# An antibody Fv against an HMA domain protein

The target is a Bacteroidota protein containing a heavy-metal-associated (HMA) domain. Its site spans helices, strands and loops, and mixes charged side chains with nonpolar ones.

Target sequence: MKRLILIMLICITNLAFGQINNKKIETVKIQTSAICDMCEDLIVQQNLAFEKGVRYAEMDLKTGVLTVNYRKDKTSVSHLRSLISSLGYRADSVKADSLAYENLHFCCKKPFEDEK

Starting Fv: VH: QVQLQQSDAELVKPGASVKISCKASGYDFEDKDMHWVKQKPEQGLEWIGYIIIFDGETKYNEKFKGKATLTADKSSSTAYMQLNSLTSEDSAVYFCKMNSLDYWGQGTTLTVSS VL: DIVMTQSQKFMSTSLGNRVSVTCKASQNVGSFLAWFQQKPGQSPKTLIYSASNRISGVPDRFTGSGSGTDFTLTINNVQSEDLAEYFCQQRQSDPFTFGGGTKLEIK

Folding the sequences together gives this model.
């Protein structure tokens, strides 16, 4: 039991520092359609970093995977996915808002999404 | 605009205590952690510890246990670090830093003079 | 404690050159590494978090690379305002230790 808990805590990644085991706090990984540093700037540095209840967020630009550490009493993974969608990005099974996607900078659009 | 404003420089005698403040603005203070860092002239940086603002939980570098005490006042959006039993080895610049996007305070110079 | 080693304490270069500041961890820290810039009399400024993620507003001529134990901050097209000391910090496990710093001088 204790070894399994320790292993799970070691797997948590974040901007801040090390392992988190506070029961009021949860870490989630969200697969996004982000592909460039402008995507990360918009999603993380302009939005999620200041979203109510979010303690920190980090994006792996190689994979588009977003890690969010948040207060469970202030927000939810469902709300976080909806926020990301509203910025024009897919968030797990939540599709990007079409209008927001079309308004993204061209480097934030996947050039190969449209098979010719 | 995130801003961390630290208290003014301190000149104190050995054996005294000092309390350095770090007033936060431009974000939801309760949602973030506050870290503290020591820098001596011509030497590197040392991590002292952090406080989780919303519940007051603290974590210390073992080196600073008993030396530093971290607290926060949510109503004034201010974090504090108290340093006890001061010696010349405690003379340094001390920084506060929020954990998200790593915003830093301007630093507080502490001089312990015999 | 994880020891962070910056083997070069001083580096000298010319405007427009490329320089690489290295940082080695005594243990695997994954990608939990940050880079800071500090100019004399100023607080540190975070440049890079998670080994390669640039903080908003940091010029794209600063790039971070590496994982595990070996990390590099690369500064392309060095500018006069890049005259500073550069530190790494591991964030894998407490105590969150810093490298000893590398002072970049411009001829």
């Amino acid at each position: 039991m204790k070894r399994l808990i320790l292993i799970m805590l070691i797997c948590i990644t974040n901007l801040a520092f090390g392992q988190i085991n506070n029961k009021k706090i949860e870490t989630v990984k969200i697969q996004t359609s982000a592909i460039c540093d402008m995507c990360e700037d918009l999603i993380v540095q302009q939005n999620l970093a200041f979203e109510k209840g979010v303690r920190y967020a980090e994006m792996d630009l190689k994979t588009g995977v977003l890690t969010v550490n948040y207060r469970k009493d202030k927000t939810s993974v469902s709300h976080l996915r909806s926020l990301i969608s509203s910025l024009g990005y897919r968030a797990d099974s939540v599709k990007a808002d079409s209008l927001a996607y079309e308004n993204l900078h061209f480097c934030c659009k996947k050039p190969f999404e449209d098979e010719k | 605009q995130v801003q961390l404003q630290q208290s003014d420089a301190e000149l104190v005698k050995p054996g005294a205590s000092v309390k350095i403040s770090c007033k936060a603005s431009g974000y939801d203070f309760e949602d973030k952690d506050m870290h503290w860092v020591k820098q001596k002239p011509e030497q590197g940086l040392e991590w002292i510890g952090y406080i989780i603002i919303f519940d007051g939980e603290t974590k210390y570098n073992e080196k600073f246990k008993g030396k530093a005490t971290l607290t926060a006042d949510k109503s004034s959006s201010t974090a504090y670090m108290q340093l006890n039993s001061l010696t010349s080895e405690d003379s340094a610049v001390y920084f506060c830093k929020m954990n998200s996007l790593d915003y830093w305070g301007q630093g507080t110079t502490l001089t312990v003079s015999s | 404690d994880i020891v962070m080693t910056q083997s070069q304490k001083f580096m000298s270069t010319s405007l427009g050159n490329r320089v690489s500041v290295t940082c080695k961890a005594s243990q695997n820290v994954g990608s939990f590494l940050a880079w800071f810039q500090q100019k004399p009399g100023q607080s540190p400024k975070t440049l890079i978090y998670s080994a390669s993620n640039r903080i908003s507003g940091v010029p794209d001529r600063f790039t971070g690379s590496g994982s595990g134990t070996d990390f590099t901050l690369t500064i392309n097209n060095v500018q006069s305002e890049d005259l500073a000391e550069y530190f790494c910090q591991q964030r894998q496990s407490d105590p969150f230790t810093f490298g000893g710093g590398t002072k970049l001088e411009i001829k």

All structures and binding effects here are computed, not measured, and may be mistaken. Binder residues carry H: (heavy chain) or L: (light chain) and are numbered sequentially along each chain; unprefixed residues are the target's. Each step is compared with the baseline, the best design so far.

## Polar contacts of CDR-L2 and CDR-H2

Does L:Ser56→Phe make a better or a worse predicted binder?

A worse one. The CDR-L2 serine hydrogen-bonds to Asp41, whereas phenylalanine only rests against it. The backbone bond to Gln45 survives and H:Ile52 gains contact with Arg55, but this apparently cannot make up for leaving a carboxylate beside a nonpolar ring.

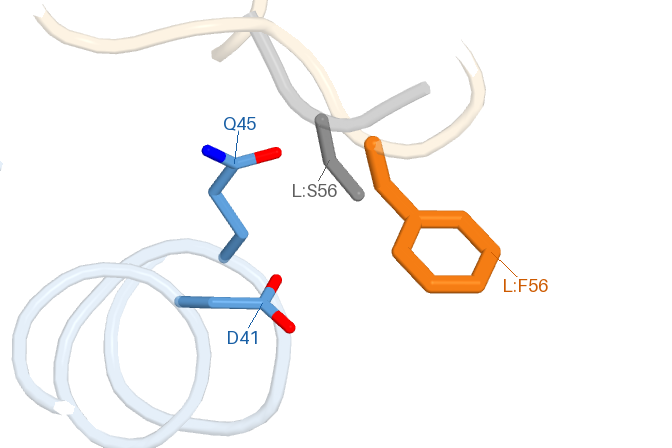
L:Ser56→Phe near Asp41 and Gln45, with the old side chain gray, the new one orange and target residues blue. Only one of the repeated predictions is pictured each time, with dashes for its possible hydrogen bonds; the discussion ignores those that don't recur across predictions.

What is the modelled binding outcome of H:Glu57→Tyr?

Impaired binding. This CDR-H2 glutamate hydrogen-bonds to Asn22, while tyrosine finds no lasting partner. The lost bond or the added bulk could be responsible.

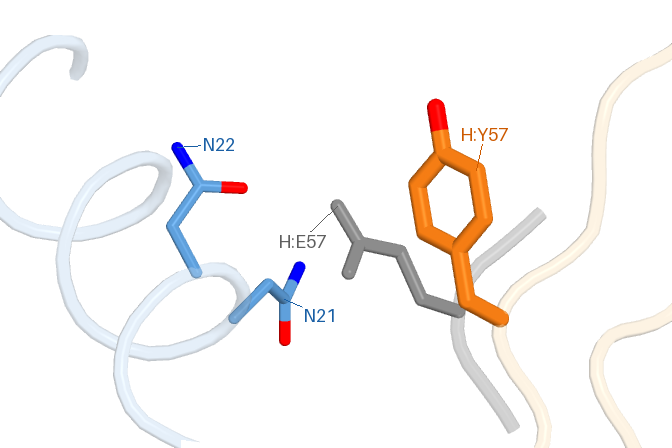
H:Glu57→Tyr beside Asn21 and Asn22.

## In and around the contact surface

Is the effect of L:Ile55→Tyr on predicted affinity positive, negative or null?

Strongly negative. The CDR-L2 isoleucine only grazes Gln45, yet with tyrosine the Fv cannot be placed reliably on the target. A ring may disturb the loop, whose neighbouring residues bond to the target.

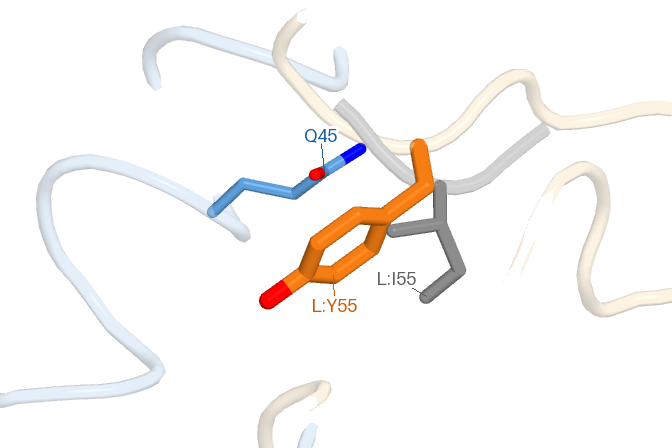
L:Ile55→Tyr next to Gln45.

Is binding expected to be worse or better with H:His35→Tyr?

Much worse. This CDR-H1 histidine has no steady target contact, but tyrosine leaves the binding mode uncertain. Position 35 typically faces the heavy–light junction, so the damage may be internal.

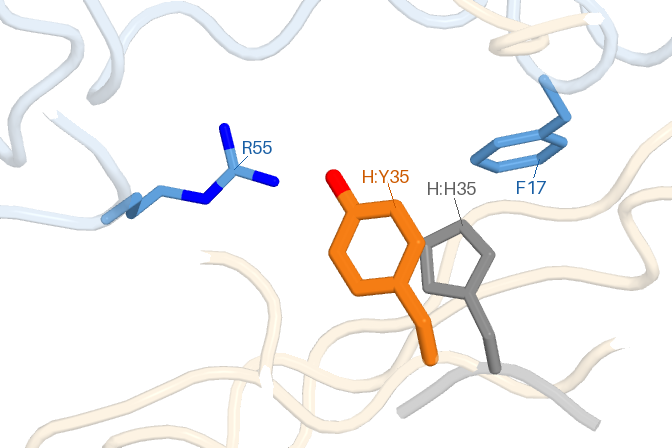
H:His35→Tyr, shown with Phe17 and Arg55.

Would H:Phe54→Tyr give a better or a worse binder in the model?

A far worse one. The CDR-H2 phenylalanine lies against Lys24, Ile25 and Arg71, and no dependable complex emerges with tyrosine. Lysine and arginine have nonpolar stems, so this patch plausibly prefers a ring without polar groups.

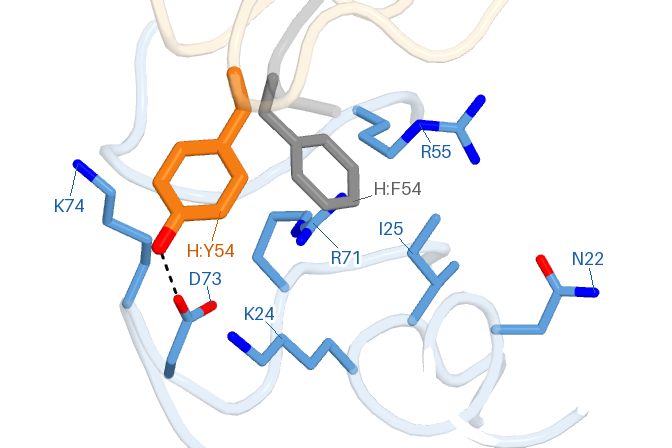
H:Phe54→Tyr among Lys24, Ile25, Arg55 and Arg71.

How does predicted binding respond to L:Phe96→Trp?

It is severely impaired. Neither ring holds a steady target contact from this CDR-L3 position, but the Fv shifts. H:Asp31 trades packing on Gly53 for Lys52, and H:Glu57 meets Ile20. The larger indole may reshape the binding surface from within.

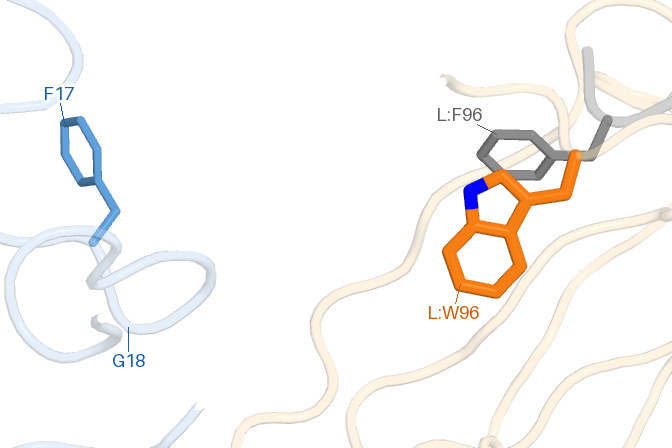
L:Phe96→Trp, shown with Phe17 and Gly18.

Is the computed effect of H:Phe54→His on affinity positive, negative or null?

Sharply negative. A well-defined arrangement against Lys24, Ile25 and Arg71 gives way to an uncertain one. Histidine is smaller than phenylalanine and tyrosine larger, so their shared polarity is a likelier culprit than size.

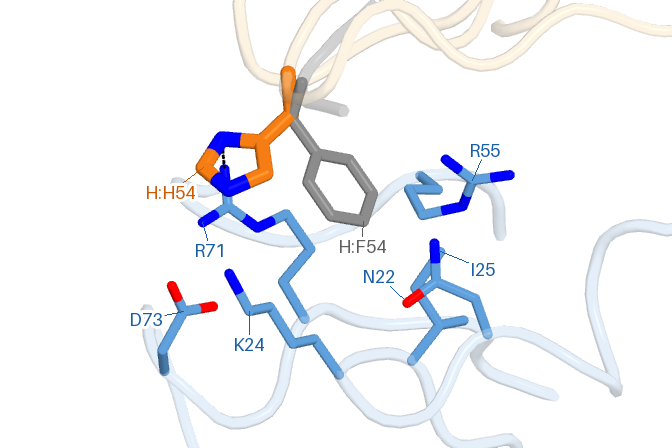
H:Phe54→His among Lys24, Ile25, Arg55 and Arg71.

Is modelled binding worse or better with H:Lys32→Arg?

Far worse. The CDR-H1 lysine hydrogen-bonds to the backbones of Ala49 and Val54 and leans on Arg55. Arginine keeps the charge but yields no trustworthy placement, perhaps because its broad guanidinium cannot fit where a compact ammonium does.

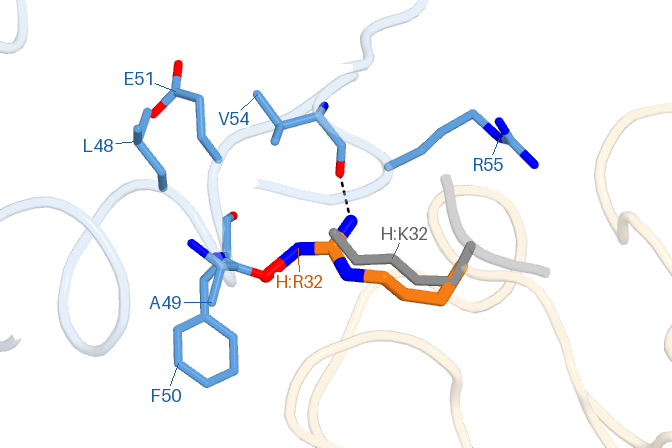
H:Lys32→Arg near Ala49, Val54 and Arg55.

Does H:His35→Ile lead to a better or a worse predicted binder?

A much worse one. Although the histidine has no regular target partner, its replacement again leaves the docking unresolved. With both an aromatic and an aliphatic substitute faring badly, its particular shape or hydrogen bonding may support the loops.

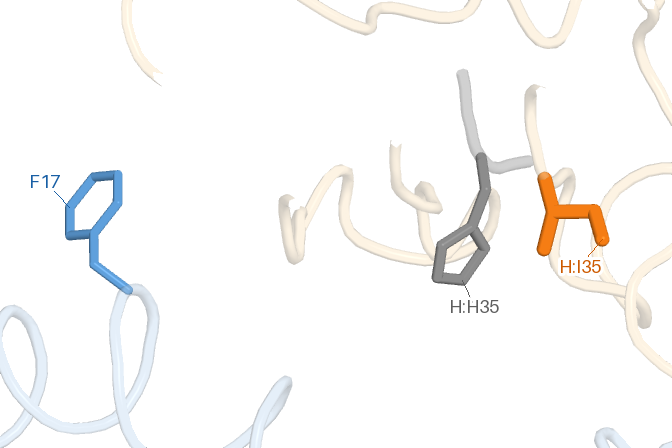
H:His35→Ile, shown with Phe17.

What binding outcome is expected from H:Leu101→Lys?

Greatly impaired binding. The CDR-H3 leucine nestles against Gln45, Ala49 and Phe50, and with lysine the model settles on no convincing complex. Burying a charge on this largely nonpolar surface is probably costly.

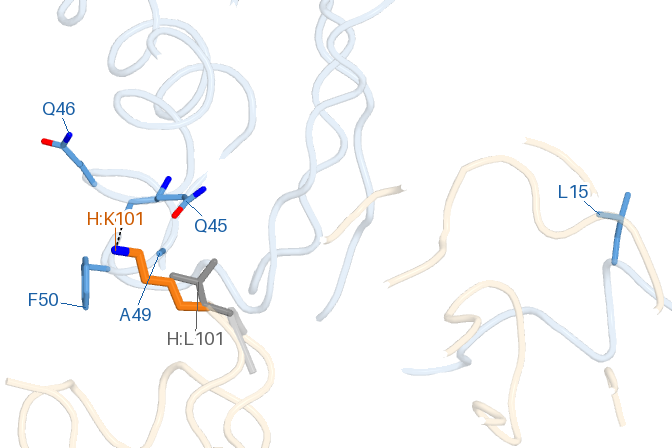
H:Leu101→Lys facing Gln45, Ala49 and Phe50.

## CDR-L2 and CDR-H3

Is the effect of L:Ser50→Val on modelled affinity positive, negative or null?

Positive, and the edit joins the baseline. The CDR-L2 serine both hydrogen-bonds to Glu58 and packs against it; valine keeps only the packing. The contacts alone do not explain the gain, though valine may cover the glutamate's nonpolar stem better.

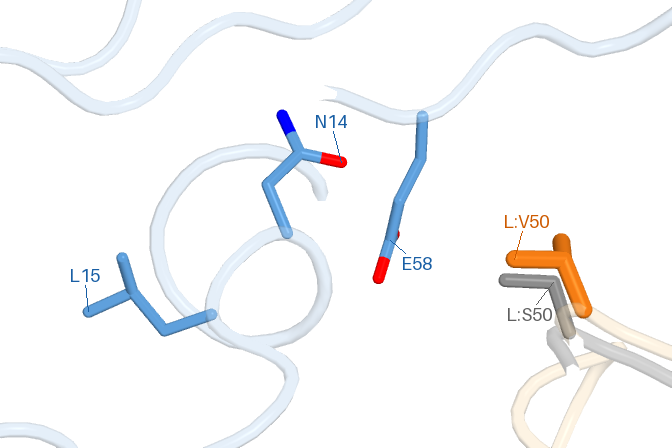
L:Ser50→Val near Asn14, Leu15 and Glu58.

Is binding predicted to be worse or better with H:Ser100→Val?

Better, so the baseline now carries both valines. The CDR-H3 serine merely brushes Ala49, Arg55 and Tyr56, while valine sits against Tyr56. Contacts also appear between H:Ile52 and Arg55, H:Met98 and Phe50, and L:Asn53 and Glu40, suggesting a snugger fit overall.

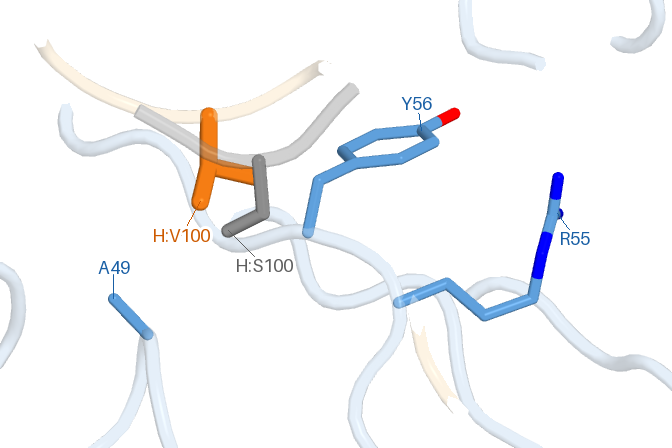
H:Ser100→Val beside Ala49, Arg55 and Tyr56.

Should we expect a better or a worse binder from L:Ile55→His?

A far worse one. Histidine, like isoleucine, only skims Gln45. H:Val100 gains Ala49 and L:Tyr49 gains Gln45, while H:Ile52 loses Arg55 and L:Asn53 loses Glu40. These exchanges hardly explain so large a drop, but the tyrosine result also suggests that rings fit poorly here.

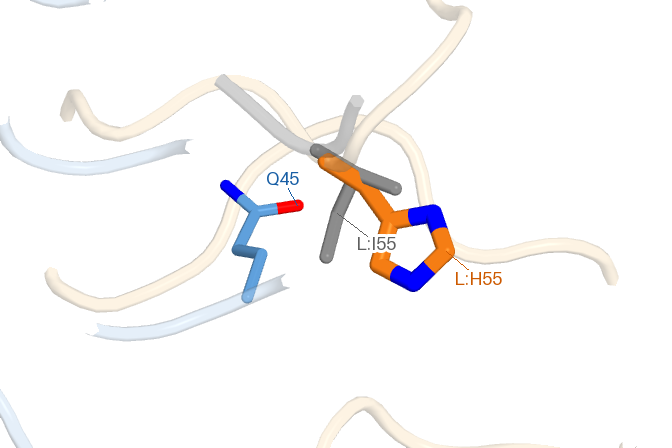
L:Ile55→His next to Gln45.

What is the computed binding outcome of L:Arg54→His?

Impaired binding. The backbone bond from this CDR-L2 position to Gln45 remains, but the salt bridge to Asp37 disappears, as does L:Asn53's packing on Glu40. Histidine is probably too short and too weakly charged to stand in for arginine.

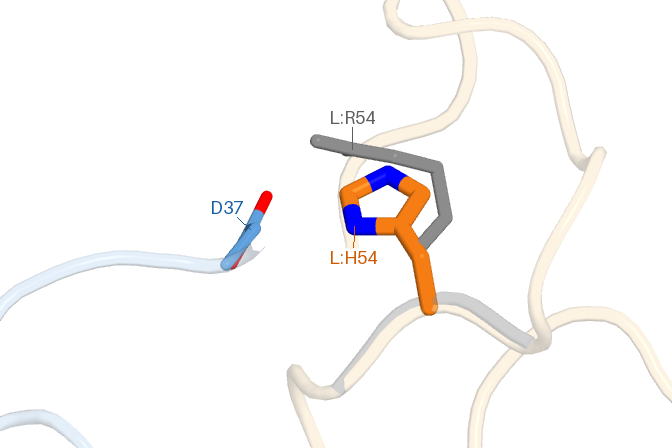
L:Arg54→His near Asp37.

## CDR-H2 and the CDR3 loops

Is the predicted effect of H:Glu57→Asp on affinity positive, negative or null?

Essentially null, and the baseline keeps glutamate. In this baseline it only just reaches Asn22, and aspartate makes no steady contact, so little is lost. Tyrosine's earlier penalty may therefore reflect bulk or lost charge as well as the hydrogen bond.

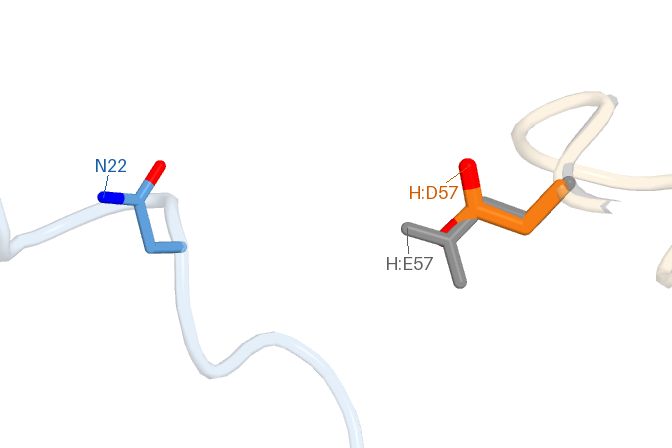
H:Glu57→Asp beside Asn22.

Is computed binding worse or better with H:Asn99→Ile?

Much worse. The CDR-H3 asparagine hydrogen-bonds to the backbone of Arg55, which isoleucine's side chain cannot do. The Fv moves, and the packing contacts of H:Ile52, H:Met98 and L:Asn53 vanish, suggesting that this bond helps position the interface.

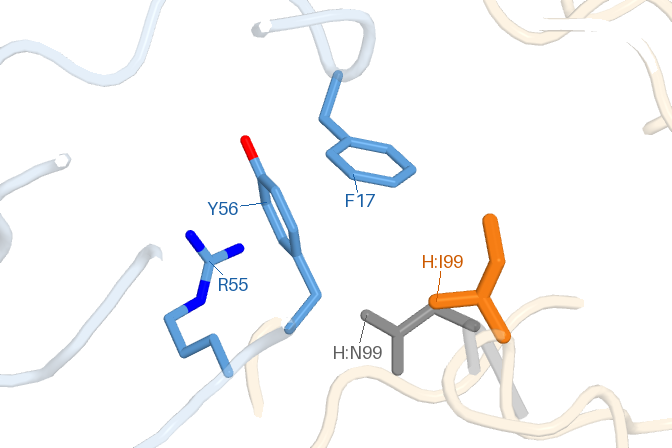
H:Asn99→Ile near Arg55 and Tyr56.

Does the model make H:Val100→Leu a better or a worse binder?

A worse one. Leucine contacts Ala49 instead of Tyr56, and the Fv shifts. H:Lys32 regains contact with Arg55, but the H:Ile52, H:Met98 and L:Asn53 packing that arrived with valine is lost. The space seems to suit something more nonpolar than serine yet shorter than leucine.

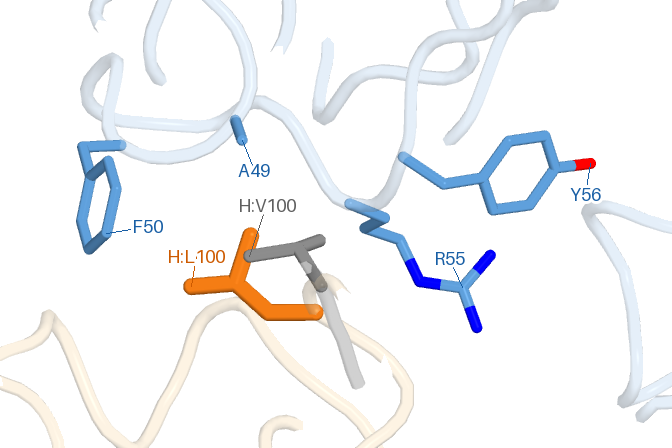
H:Val100→Leu among Ala49, Phe50, Arg55 and Tyr56.

How is binding expected to fare with L:Ser93→Arg?

About the same, and the edit is not kept. The CDR-L3 serine has only marginal contact with Arg3, and arginine finds no steady partner, probably staying in solvent. H:Ile52 loses contact with Arg55 at no evident cost.

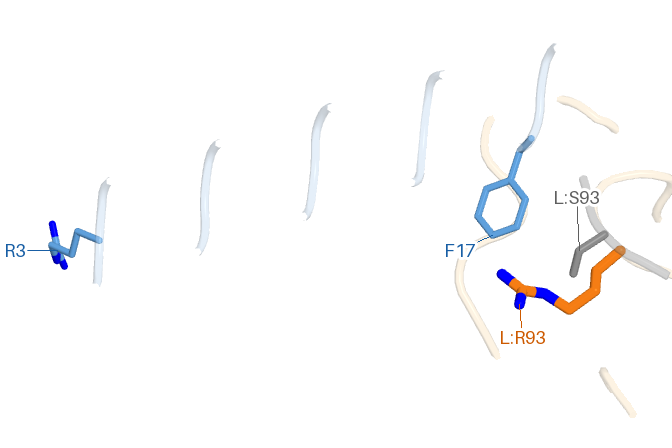
L:Ser93→Arg, shown with Arg3 and Phe17.

## What the target wants from a binder

The best design combines L:Ser50→Val + H:Ser100→Val. It is predicted to bind better than the starting Fv, with a confidently modelled interface.

Final Fv: VH: QVQLQQSDAELVKPGASVKISCKASGYDFEDKDMHWVKQKPEQGLEWIGYIIIFDGETKYNEKFKGKATLTADKSSSTAYMQLNSLTSEDSAVYFCKMNVLDYWGQGTTLTVSS VL: DIVMTQSQKFMSTSLGNRVSVTCKASQNVGSFLAWFQQKPGQSPKTLIYVASNRISGVPDRFTGSGSGTDFTLTINNVQSEDLAEYFCQQRQSDPFTFGGGTKLEIK

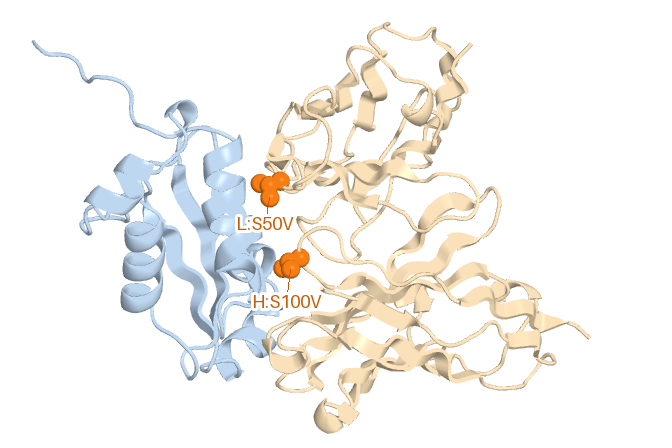
The whole final complex, with the target pale blue, the binder pale orange and the side chains that differ from the start as orange spheres.

The predictions favor nonpolar side chains of closely matched size: phenylalanine at H:54 against Lys24, Ile25, Arg55 and Arg71, leucine at H:101 against Ala49 and Phe50, valine at H:100 against Tyr56, and valine at L:50 against Glu58.

They also favor specific polar partners. H:Lys32 and H:Asn99 bond to the target's backbone, while L:Arg54 and L:Ser56 meet Asp37 and Asp41. The modelled salt bridges from H:Glu30 and H:Asp31 to Arg71, and from H:Asp33 to Arg55, persist but are untested by edits.

The predictions argue against polar rings at H:54, a positive charge at H:101, and extra bulk at H:32 or H:100. They favor keeping H:His35, L:Ile55 and L:Phe96, which appear to matter despite limited target contact. Aspartate at H:57 and arginine at L:93 are tolerated, but bring no predicted gain.